Engineer: The target is a TfoX N-terminal domain-containing protein from an Ardenticatenales bacterium: MTTSEEQYEEVVDELVFTEQVTPGKAFGMPCLYANGYLFAGLEAGELVMKLPEPERTRALKLPGASLFDPSGRDMPMREWVQVPVQHAALWNELAHAALAYIRSFPPKPPRTKRGKAEG

The starting nanobody, numbered sequentially rather than by an antibody scheme, is: EVQLVESGGGLVQPGGSLRLSCAASGVTVSGLAGGWFRQAPGKGREFVATHGSEISYGRTNYADSVKGRFTISRDNAGNSVYLQMNSLRAEDTAVYYCLFEPDPFDTPAPNYEYWGQGTQVTVSS

Here is the predicted structure of the unmutated complex.
């Protein structure tokens, strides 16, 4: 188990213990959900989070932090920040900011099935 | 009217191949994750594969039972998702359903799922 995995598990444990946060996966990436929405995960040893302003700008000033670009083709995802494990002391604080952000949206509505015959 | 039209199912011998197609109309699927699920008689629905939208840059995931044999792909211009199934086995016999749903990275999003009627795949010697 790597240092980043250990540090991520500490964030997971803290949030699951203190909040209504559900661990899961998205396309195989370990991640965290609240109110039915993905708000944080672990990709390539770095914490990935959906952050609001001003927290996003502040996080991007950390050395090695960047917008999340999983393709590597200079097509970063809007509002998603990737923070290296060298800043793991800040991961818990940042994850709480992401959680607060995702909770500012209305909860994901109940799933509604749509099909050909019912169109 | 939203329609998902599935095709490409049929009867095939073990070791054979099939290509499933799912074409959507009445909804643009480029912002949705596309996927395939299957259900054998008397069993629950089983995840097969998913292909993310442009929001997630087309990230894929597969059930362990199909990795290396099945490949999911999509054509947003044709509003379609595909499943190439190679090295088919008897245990792959099932009705295969395509599904489009909100991309995990899309926030906020309507929580509509769109699904087809299914296409039968039978692998029999």
């Amino acid at each position: 188990m790597t240092t980043s995995e250990e540090q991520y598990e500490e964030v997971v444990d803290e949030l699951v213990f203190t909040e209504q946060v559900t661990p899961g996966k998205a396309f195989g990436m370990p991640c965290l959900y609240a109110n039915g929405y993905l708000f944080a995960g672990l990709e390539a040893g770095e914490l990935v989070m959906k952050l609001p302003e001003p927290e996003r700008t502040r996080a991007l000033k950390l050395p090695g932090a960047s917008l999340f670009d999983p393709s590597g083709r200079d097509m970063p995802m809007r509002e998603w920040v990737q923070v290296p494990v060298q800043h793991a002391a800040l991961w818990n604080e940042l994850a709480h900011a992401a959680l607060a952000y995702i909770r500012s949206f209305p909860p994901k509505p109940p799933r509604t099935k749509r099909g050909k015959a019912e169109g | 009217e939203v329609q998902l039209v599935e095709s490409g199912g049929g009867l095939v011998q073990p070791g054979g191949s099939l290509r499933l197609s799912c074409a959507a109309s009445g909804v643009t699927v480029s912002g949705l994750a596309g996927g395939w699920f299957r259900q054998a008689p008397g069993k629950g629905r089983e995840f097969v594969a998913t292909h993310g939208s442009e929001i997630s840059y087309g990230r894929t995931n597969y059930a362990d039972s199909v990795k290396g044999r099945f490949t999911i792909s999509r054509d947003n211009a044709g509003n379609s998702v595909y499943l190439q199934m190679n090295s088919l086995r008897a245990e792959d016999t099932a009705v295969y359903y395509c599904l489009f749903e909100p991309d995990p990275f899309d926030t906020p999003a309507p929580n509509y799922e769109y699904w087809g009627q299914g296409t039968q795949v039978t692998v029999s010697s």

How does it sit?

Analyst: Its CDR2 lies against target Phe27 and the loop from Pro70 to Met77. CDR3 reaches a largely hydrophobic surface that includes target Tyr37, Leu38 and Trp80, then pairs backbone to backbone with target Thr112 and Arg114. Every structure here, and every verdict on whether binding rises, falls or holds, is computed rather than measured.

Engineer: Binder Phe105, in CDR3, packs against target Phe27, Met29, Leu38, Phe68, Met77 and Trp80. Should I prioritize Phe105 to Leu?

Analyst: No, predicted binding falls sharply, and the candidate has no reliable placement on the target. Leucine is hydrophobic too, but probably lacks the size and flat ring needed to fill this aromatic and methionine-lined pocket.

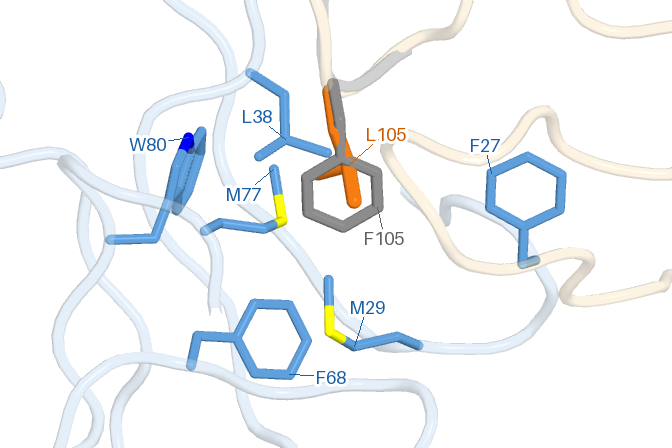
Binder Phe105 to Leu among target Phe27, Met29, Leu38, Phe68, Met77 and Trp80, with the old side chain gray, the new one orange and target residues blue. Dashes in these pictures mark polar contacts in a single prediction; only those that persist from model to model count as bonds in the text.

Engineer: Binder Thr107, also in CDR3, touches target Tyr37, Lys50, Ile102 and the target's own Phe105. With Thr107 to Ile, which way does binding move?

Analyst: Upward, by prediction, so this becomes the running best. Isoleucine keeps the same neighbours, and replacing a hydroxyl with more hydrocarbon probably suits their nonpolar surfaces. The gain comes despite binder Phe105 losing target Met29, and binder Trp115 losing its backbone hydrogen bond to target Arg114.

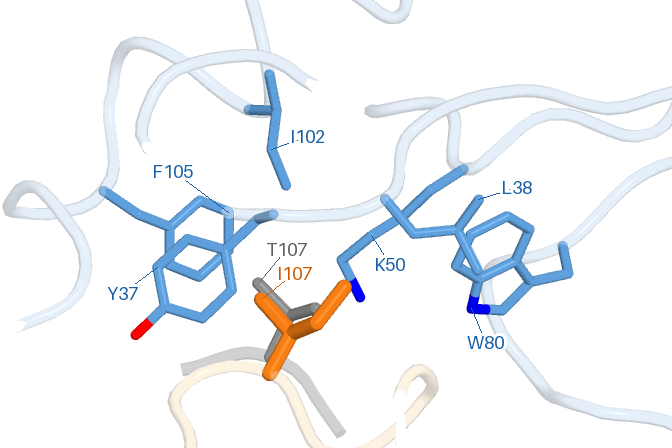
Binder Thr107 to Ile beside target Tyr37, Leu38, Lys50, Trp80, Ile102 and Phe105.

Engineer: Binder Gly52, in CDR2, only grazes target Phe27. Is binding better after Gly52 to Pro, or not?

Analyst: It's predicted to be far worse, with no convincing complex. Proline restricts a backbone that glycine leaves free, so it may distort the loop facing Phe27.

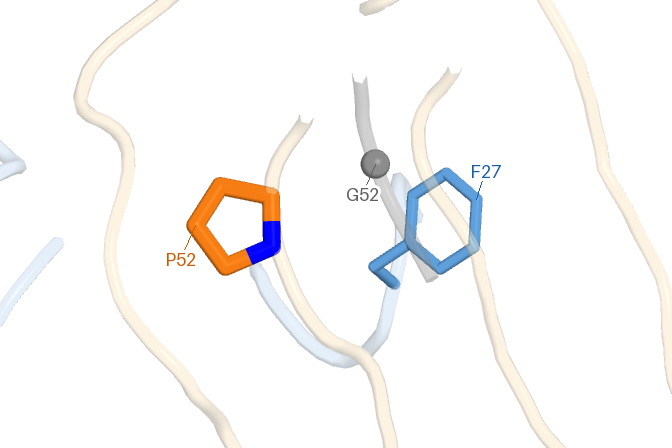
Binder Gly52 to Pro near target Phe27.

Engineer: Binder Arg59 in CDR2 and Asp103 in CDR3 both rest on target Phe27, and Arg59 forms a salt bridge with target Glu43. Should I prioritize Arg59 to Thr together with Asp103 to Glu?

Analyst: No, expected binding drops steeply and the pose becomes uncertain. Threonine cannot make that salt bridge, and the longer glutamate may fit poorly, but the two effects can't be separated here.

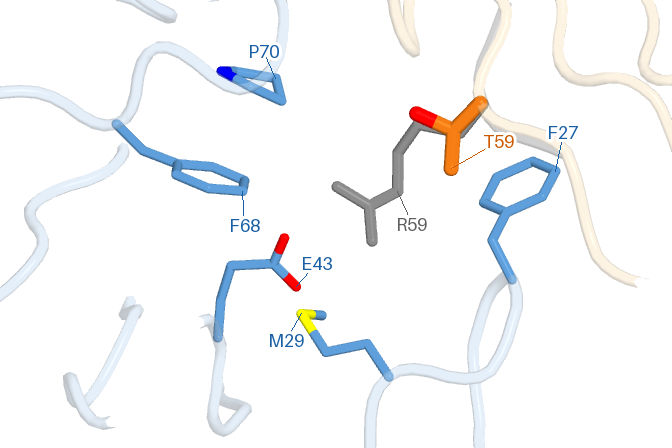
Binder Arg59 to Thr, laid onto the earlier design's pose, with target Phe27, Met29, Glu43, Phe68 and Pro70.

Engineer: Binder Ile107 sits against target Tyr37, Lys50, Ile102 and Phe105. If the running best acquires Ile107 to Val, where does binding go?

Analyst: Downward, most likely, so isoleucine stays. Valine reaches the same residues, and binder Trp115 even regains its backbone bond. Being a carbon shorter, valine probably fills the space less completely, as the similarly sized threonine would.

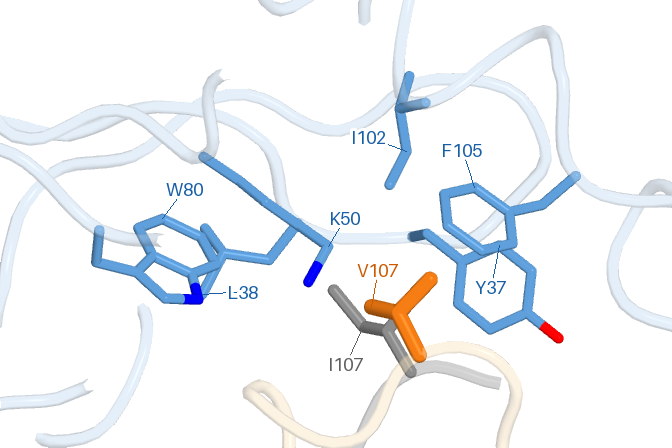
Binder Ile107 to Val beside target Tyr37, Leu38, Lys50, Trp80, Ile102 and Phe105.

Engineer: Binder Ile55, in CDR2, just brushes target Met77. Is binding better after Ile55 to Leu?

Analyst: Not better; the prediction is about the same, and the running best stands. Leucine is equally distant from Met77, so its different branching probably matters little. Binder Pro108 picks up target Tyr37 and the Trp115 bond returns, without evident benefit.

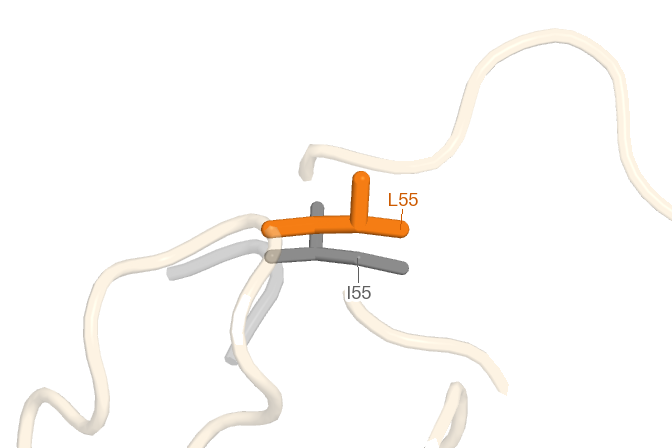
Binder Ile55 to Leu, with no target residue close enough to draw.

Engineer: Binder Asp103 lies against target Phe27. Should I prioritize Asp103 to Leu?

Analyst: No, modelled binding falls a long way, and no dependable pose emerges. Leucine might seem a natural partner for an aromatic ring, but the short, polar aspartate may help shape CDR3. That would also fit the earlier candidate carrying glutamate here.

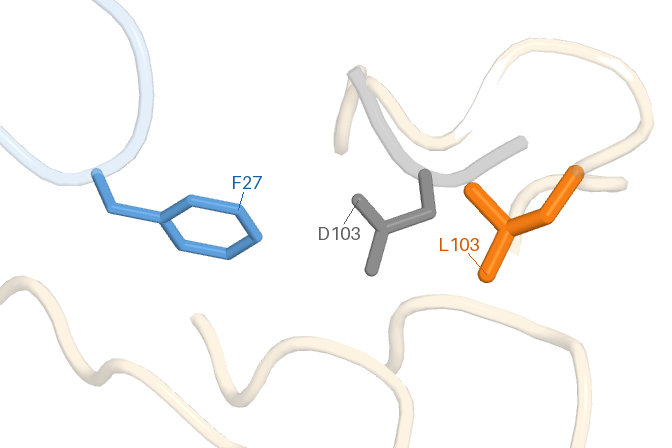
Binder Asp103 to Leu, laid onto the earlier design's pose, near target Phe27.

Engineer: Binder Tyr57, in CDR2, contacts target Pro70, Ser71 and Met75, and hydrogen-bonds to the Met75 backbone. Binder Tyr112, in CDR3, leans on target Arg114. Which way does binding move with Tyr57 to Lys plus Tyr112 to Ile?

Analyst: Strongly upward in the prediction, and both mutations join the running best. Lys57 lies along target Pro70, Met75 and Met77, Ile112 only skims target Thr112 and Arg114, and the Trp115 backbone bond is back. A flexible lysine may follow that loop better than a ring, though neither mutation can take the credit alone.

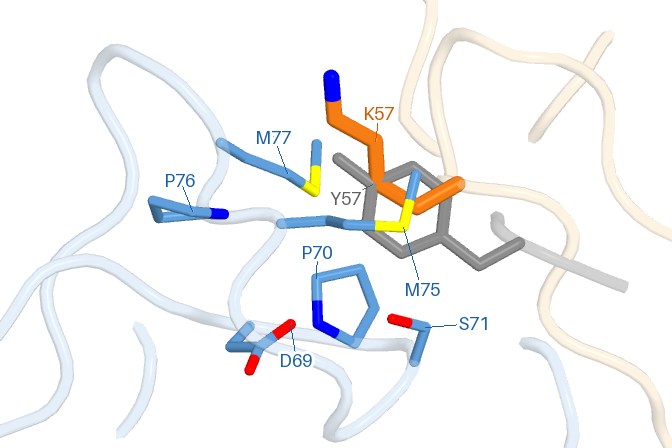
Binder Tyr57 to Lys beside target Asp69, Pro70, Ser71, Met75, Pro76 and Met77.

Engineer: Binder Ala109, in CDR3, hydrogen-bonds through its backbone to target Tyr37. Is binding better after Ala109 to Asp, or not?

Analyst: Not; it's computed to be much worse. The hydrogen bond goes, binder Asn111 loses target Pro110, and binder framework Gln117 loses target Lys116. A larger, charged side chain may shift this stretch of the loop out of place.

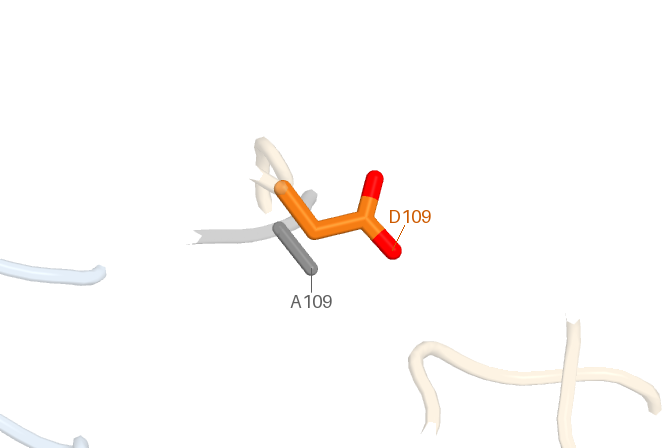
Binder Ala109 to Asp, with no target residue close enough to draw.

Engineer: Binder Asn111, in CDR3, packs along target Lys108 through Arg111. Its side chain hydrogen-bonds to the target Pro109 backbone, and its backbone pairs with target Thr112. Should I prioritize Asn111 to Val?

Analyst: No, the predicted loss is large. Valine keeps the packing and the backbone pairing, but has no amide to bond with Pro109, which is the likely cost. Binder Gln117 also leaves target Lys116.

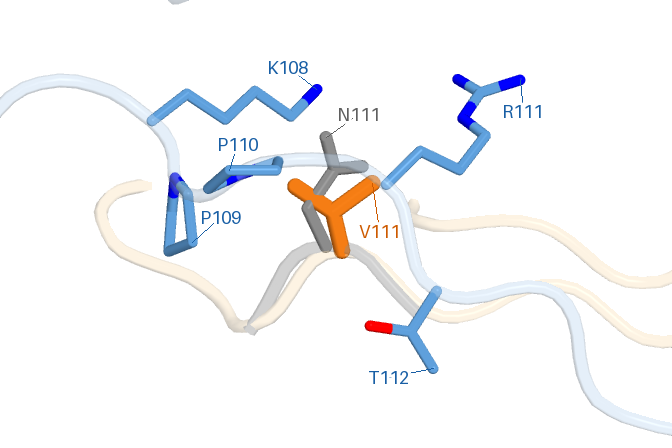
Binder Asn111 to Val alongside target Lys108, Pro109, Pro110, Arg111 and Thr112.

Engineer: In the running best, binder Ile107 touches target Tyr37, Leu38, Lys50, Trp80, Ile102 and Phe105. Where would Ile107 to Pro take binding?

Analyst: Far downward, most likely, with no trustworthy docked structure. Proline offers less reach than isoleucine and constrains the backbone, so it probably spoils both the packing and the loop's shape.

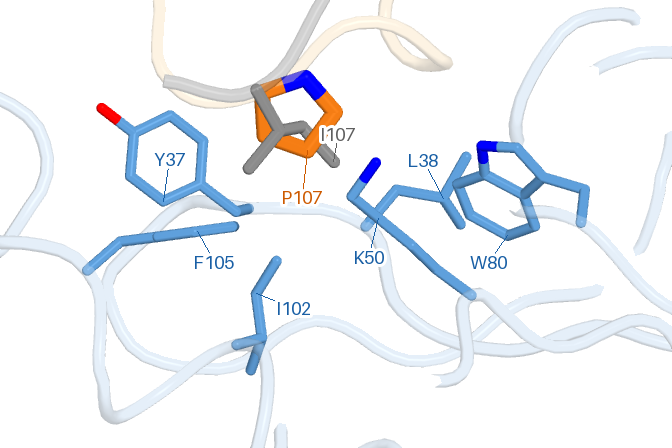
Binder Ile107 to Pro beside target Tyr37, Leu38, Lys50, Trp80, Ile102 and Phe105.

Engineer: Next door, binder Pro108 rests on target Tyr37 and Phe105. Is binding better after Pro108 to Ala?

Analyst: It's essentially unchanged in the prediction, so proline stays. Alanine makes no consistent contact, and binder Ile107 loses target Lys50, Trp80 and Ile102, while binder Trp115 gains a backbone bond to target Lys116. These contacts don't readily explain the flat result.

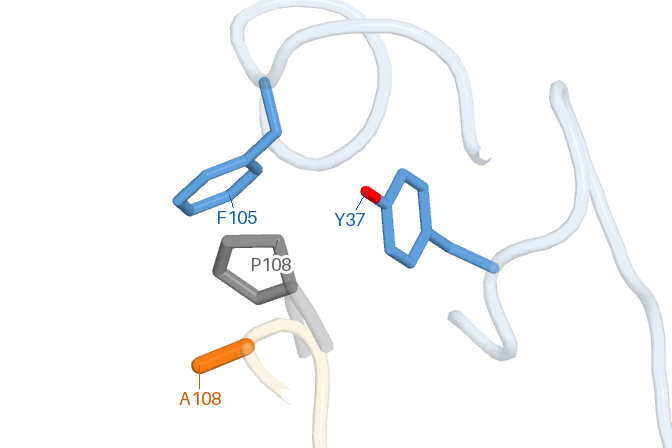
Binder Pro108 to Ala near target Tyr37 and Phe105.

Engineer: Binder Asn111 has that packing along target Lys108 through Arg111 and those bonds to Pro109 and Thr112. Should I prioritize Asn111 to Tyr?

Analyst: No, expected binding falls heavily. Tyrosine touches only Pro109 and makes neither bond. Binder Glu113 trades its backbone pairing with target Thr112 for another hydrogen bond, and contacts shift elsewhere too. The ring is probably too bulky, and like valine it forfeits asparagine's bond to Pro109.

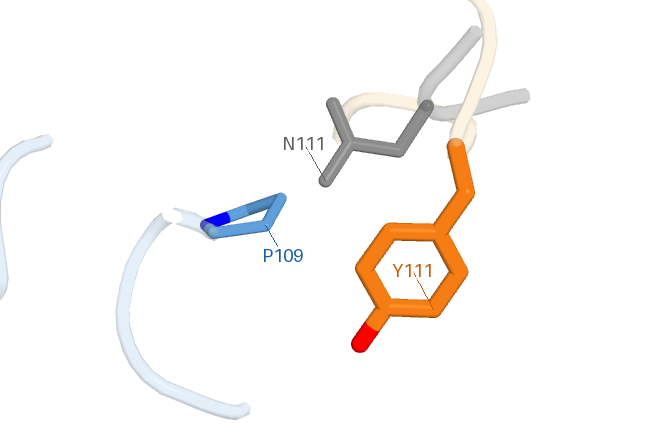
Binder Asn111 to Tyr near target Pro109, with the old binder laid onto the new pose.

Engineer: Binder Ile112 makes only glancing contact with target Thr112 and Arg114. If the running best acquires Ile112 to His, which way does binding move?

Analyst: Probably nowhere; the prediction stays flat and isoleucine is kept. Histidine merely grazes Thr112. Two such different side chains faring alike suggests a tolerant position.

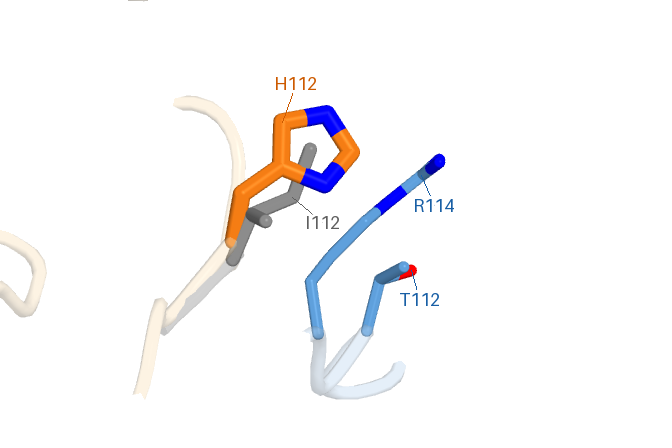
Binder Ile112 to His near target Thr112 and Arg114.

Engineer: Binder Lys57 lies along target Pro70, Met75 and Met77. Is binding better after Lys57 to Phe, or not?

Analyst: Not; it's predicted to be far worse, even though phenylalanine keeps those neighbours and adds target Ser71. This loop may prefer a flexible, positively charged side chain to a ring. That suggests Lys57 contributed to the earlier paired gain, without proving it.

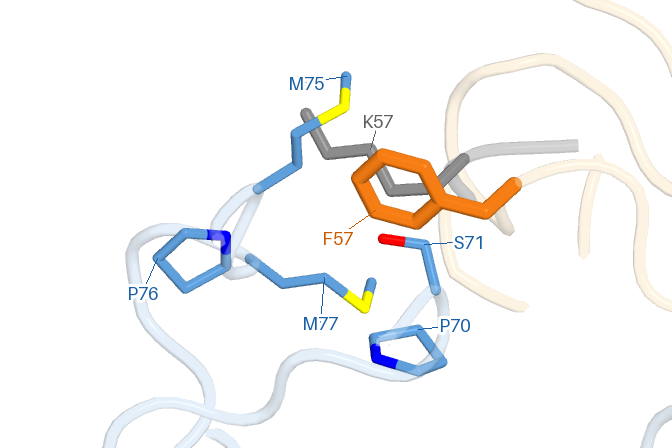
Binder Lys57 to Phe beside target Pro70, Ser71, Met75, Pro76 and Met77.

Engineer: Binder Ala33 in CDR1 and His51 in CDR2 are both at the fringe of target Phe27. Should I prioritize Ala33 to Ile together with His51 to Arg?

Analyst: No, computed binding drops greatly. Ile33 now packs against Phe27 and Arg51 stays marginal, but binder Thr50 loses its contact with that ring. Added bulk may crowd the site, and either mutation could be responsible.

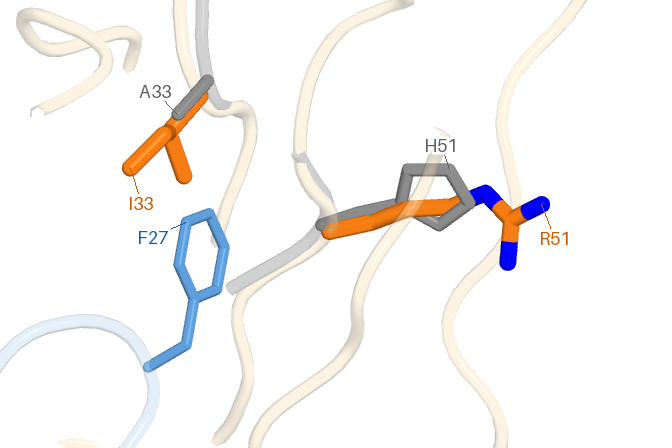
Binder Ala33 to Ile and His51 to Arg around target Phe27.

Engineer: Binder Asp106, in CDR3, scarcely reaches target Tyr37. Where would Asp106 to Arg take binding?

Analyst: Upward, by prediction, and it enters the running best. Arginine scarcely reaches Tyr37 either, so direct contacts don't explain the gain. Reversing the charge might alter the loop's shape or its longer-range electrostatics.

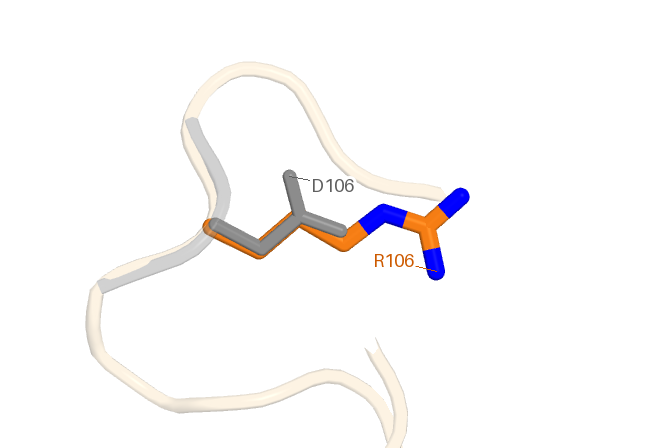
Binder Asp106 to Arg, with no target residue close enough to draw.

Engineer: Which design comes out best overall?

Analyst: The one carrying Tyr57 to Lys, Asp106 to Arg, Thr107 to Ile and Tyr112 to Ile. It has a confidently modelled interface and is predicted to bind far better than the start: EVQLVESGGGLVQPGGSLRLSCAASGVTVSGLAGGWFRQAPGKGREFVATHGSEISKGRTNYADSVKGRFTISRDNAGNSVYLQMNSLRAEDTAVYYCLFEPDPFRIPAPNIEYWGQGTQVTVSS

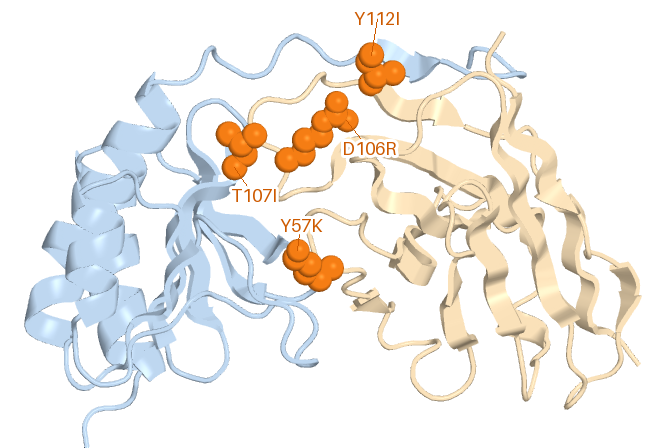
The whole final complex, with the target pale blue, the binder pale orange and side chains that differ from the start as orange spheres.

Engineer: So what does this target want from a binder?

Analyst: The predictions favor a hydrophobic centre on CDR3, with binder Phe105 in the pocket around target Phe27, Phe68 and Trp80, and a full-sized isoleucine at binder 107 against target Tyr37 and Ile102. Further along, they favor a small Ala109 and the amide of Asn111 in the binder, leading into backbone pairing with target Thr112 and Arg114, where binder Glu113 also forms a salt bridge with target Arg111.

In CDR2 they favor Lys57 along the target's Pro70 to Met77 loop. Binder Arg59, bridging to target Glu43, looks worth keeping, although it is never changed alone. Binder Asp103 and Arg106 are preferred for less clear reasons, while binder positions 55, 108 and 112 tolerate the swaps tried.

They disfavor proline at binder 52 or 107, smaller side chains at 105 or 107, phenylalanine at 57, aspartate at 109, valine or tyrosine at 111, and probably extra bulk around target Phe27. Touching more of the target does not by itself raise predicted binding.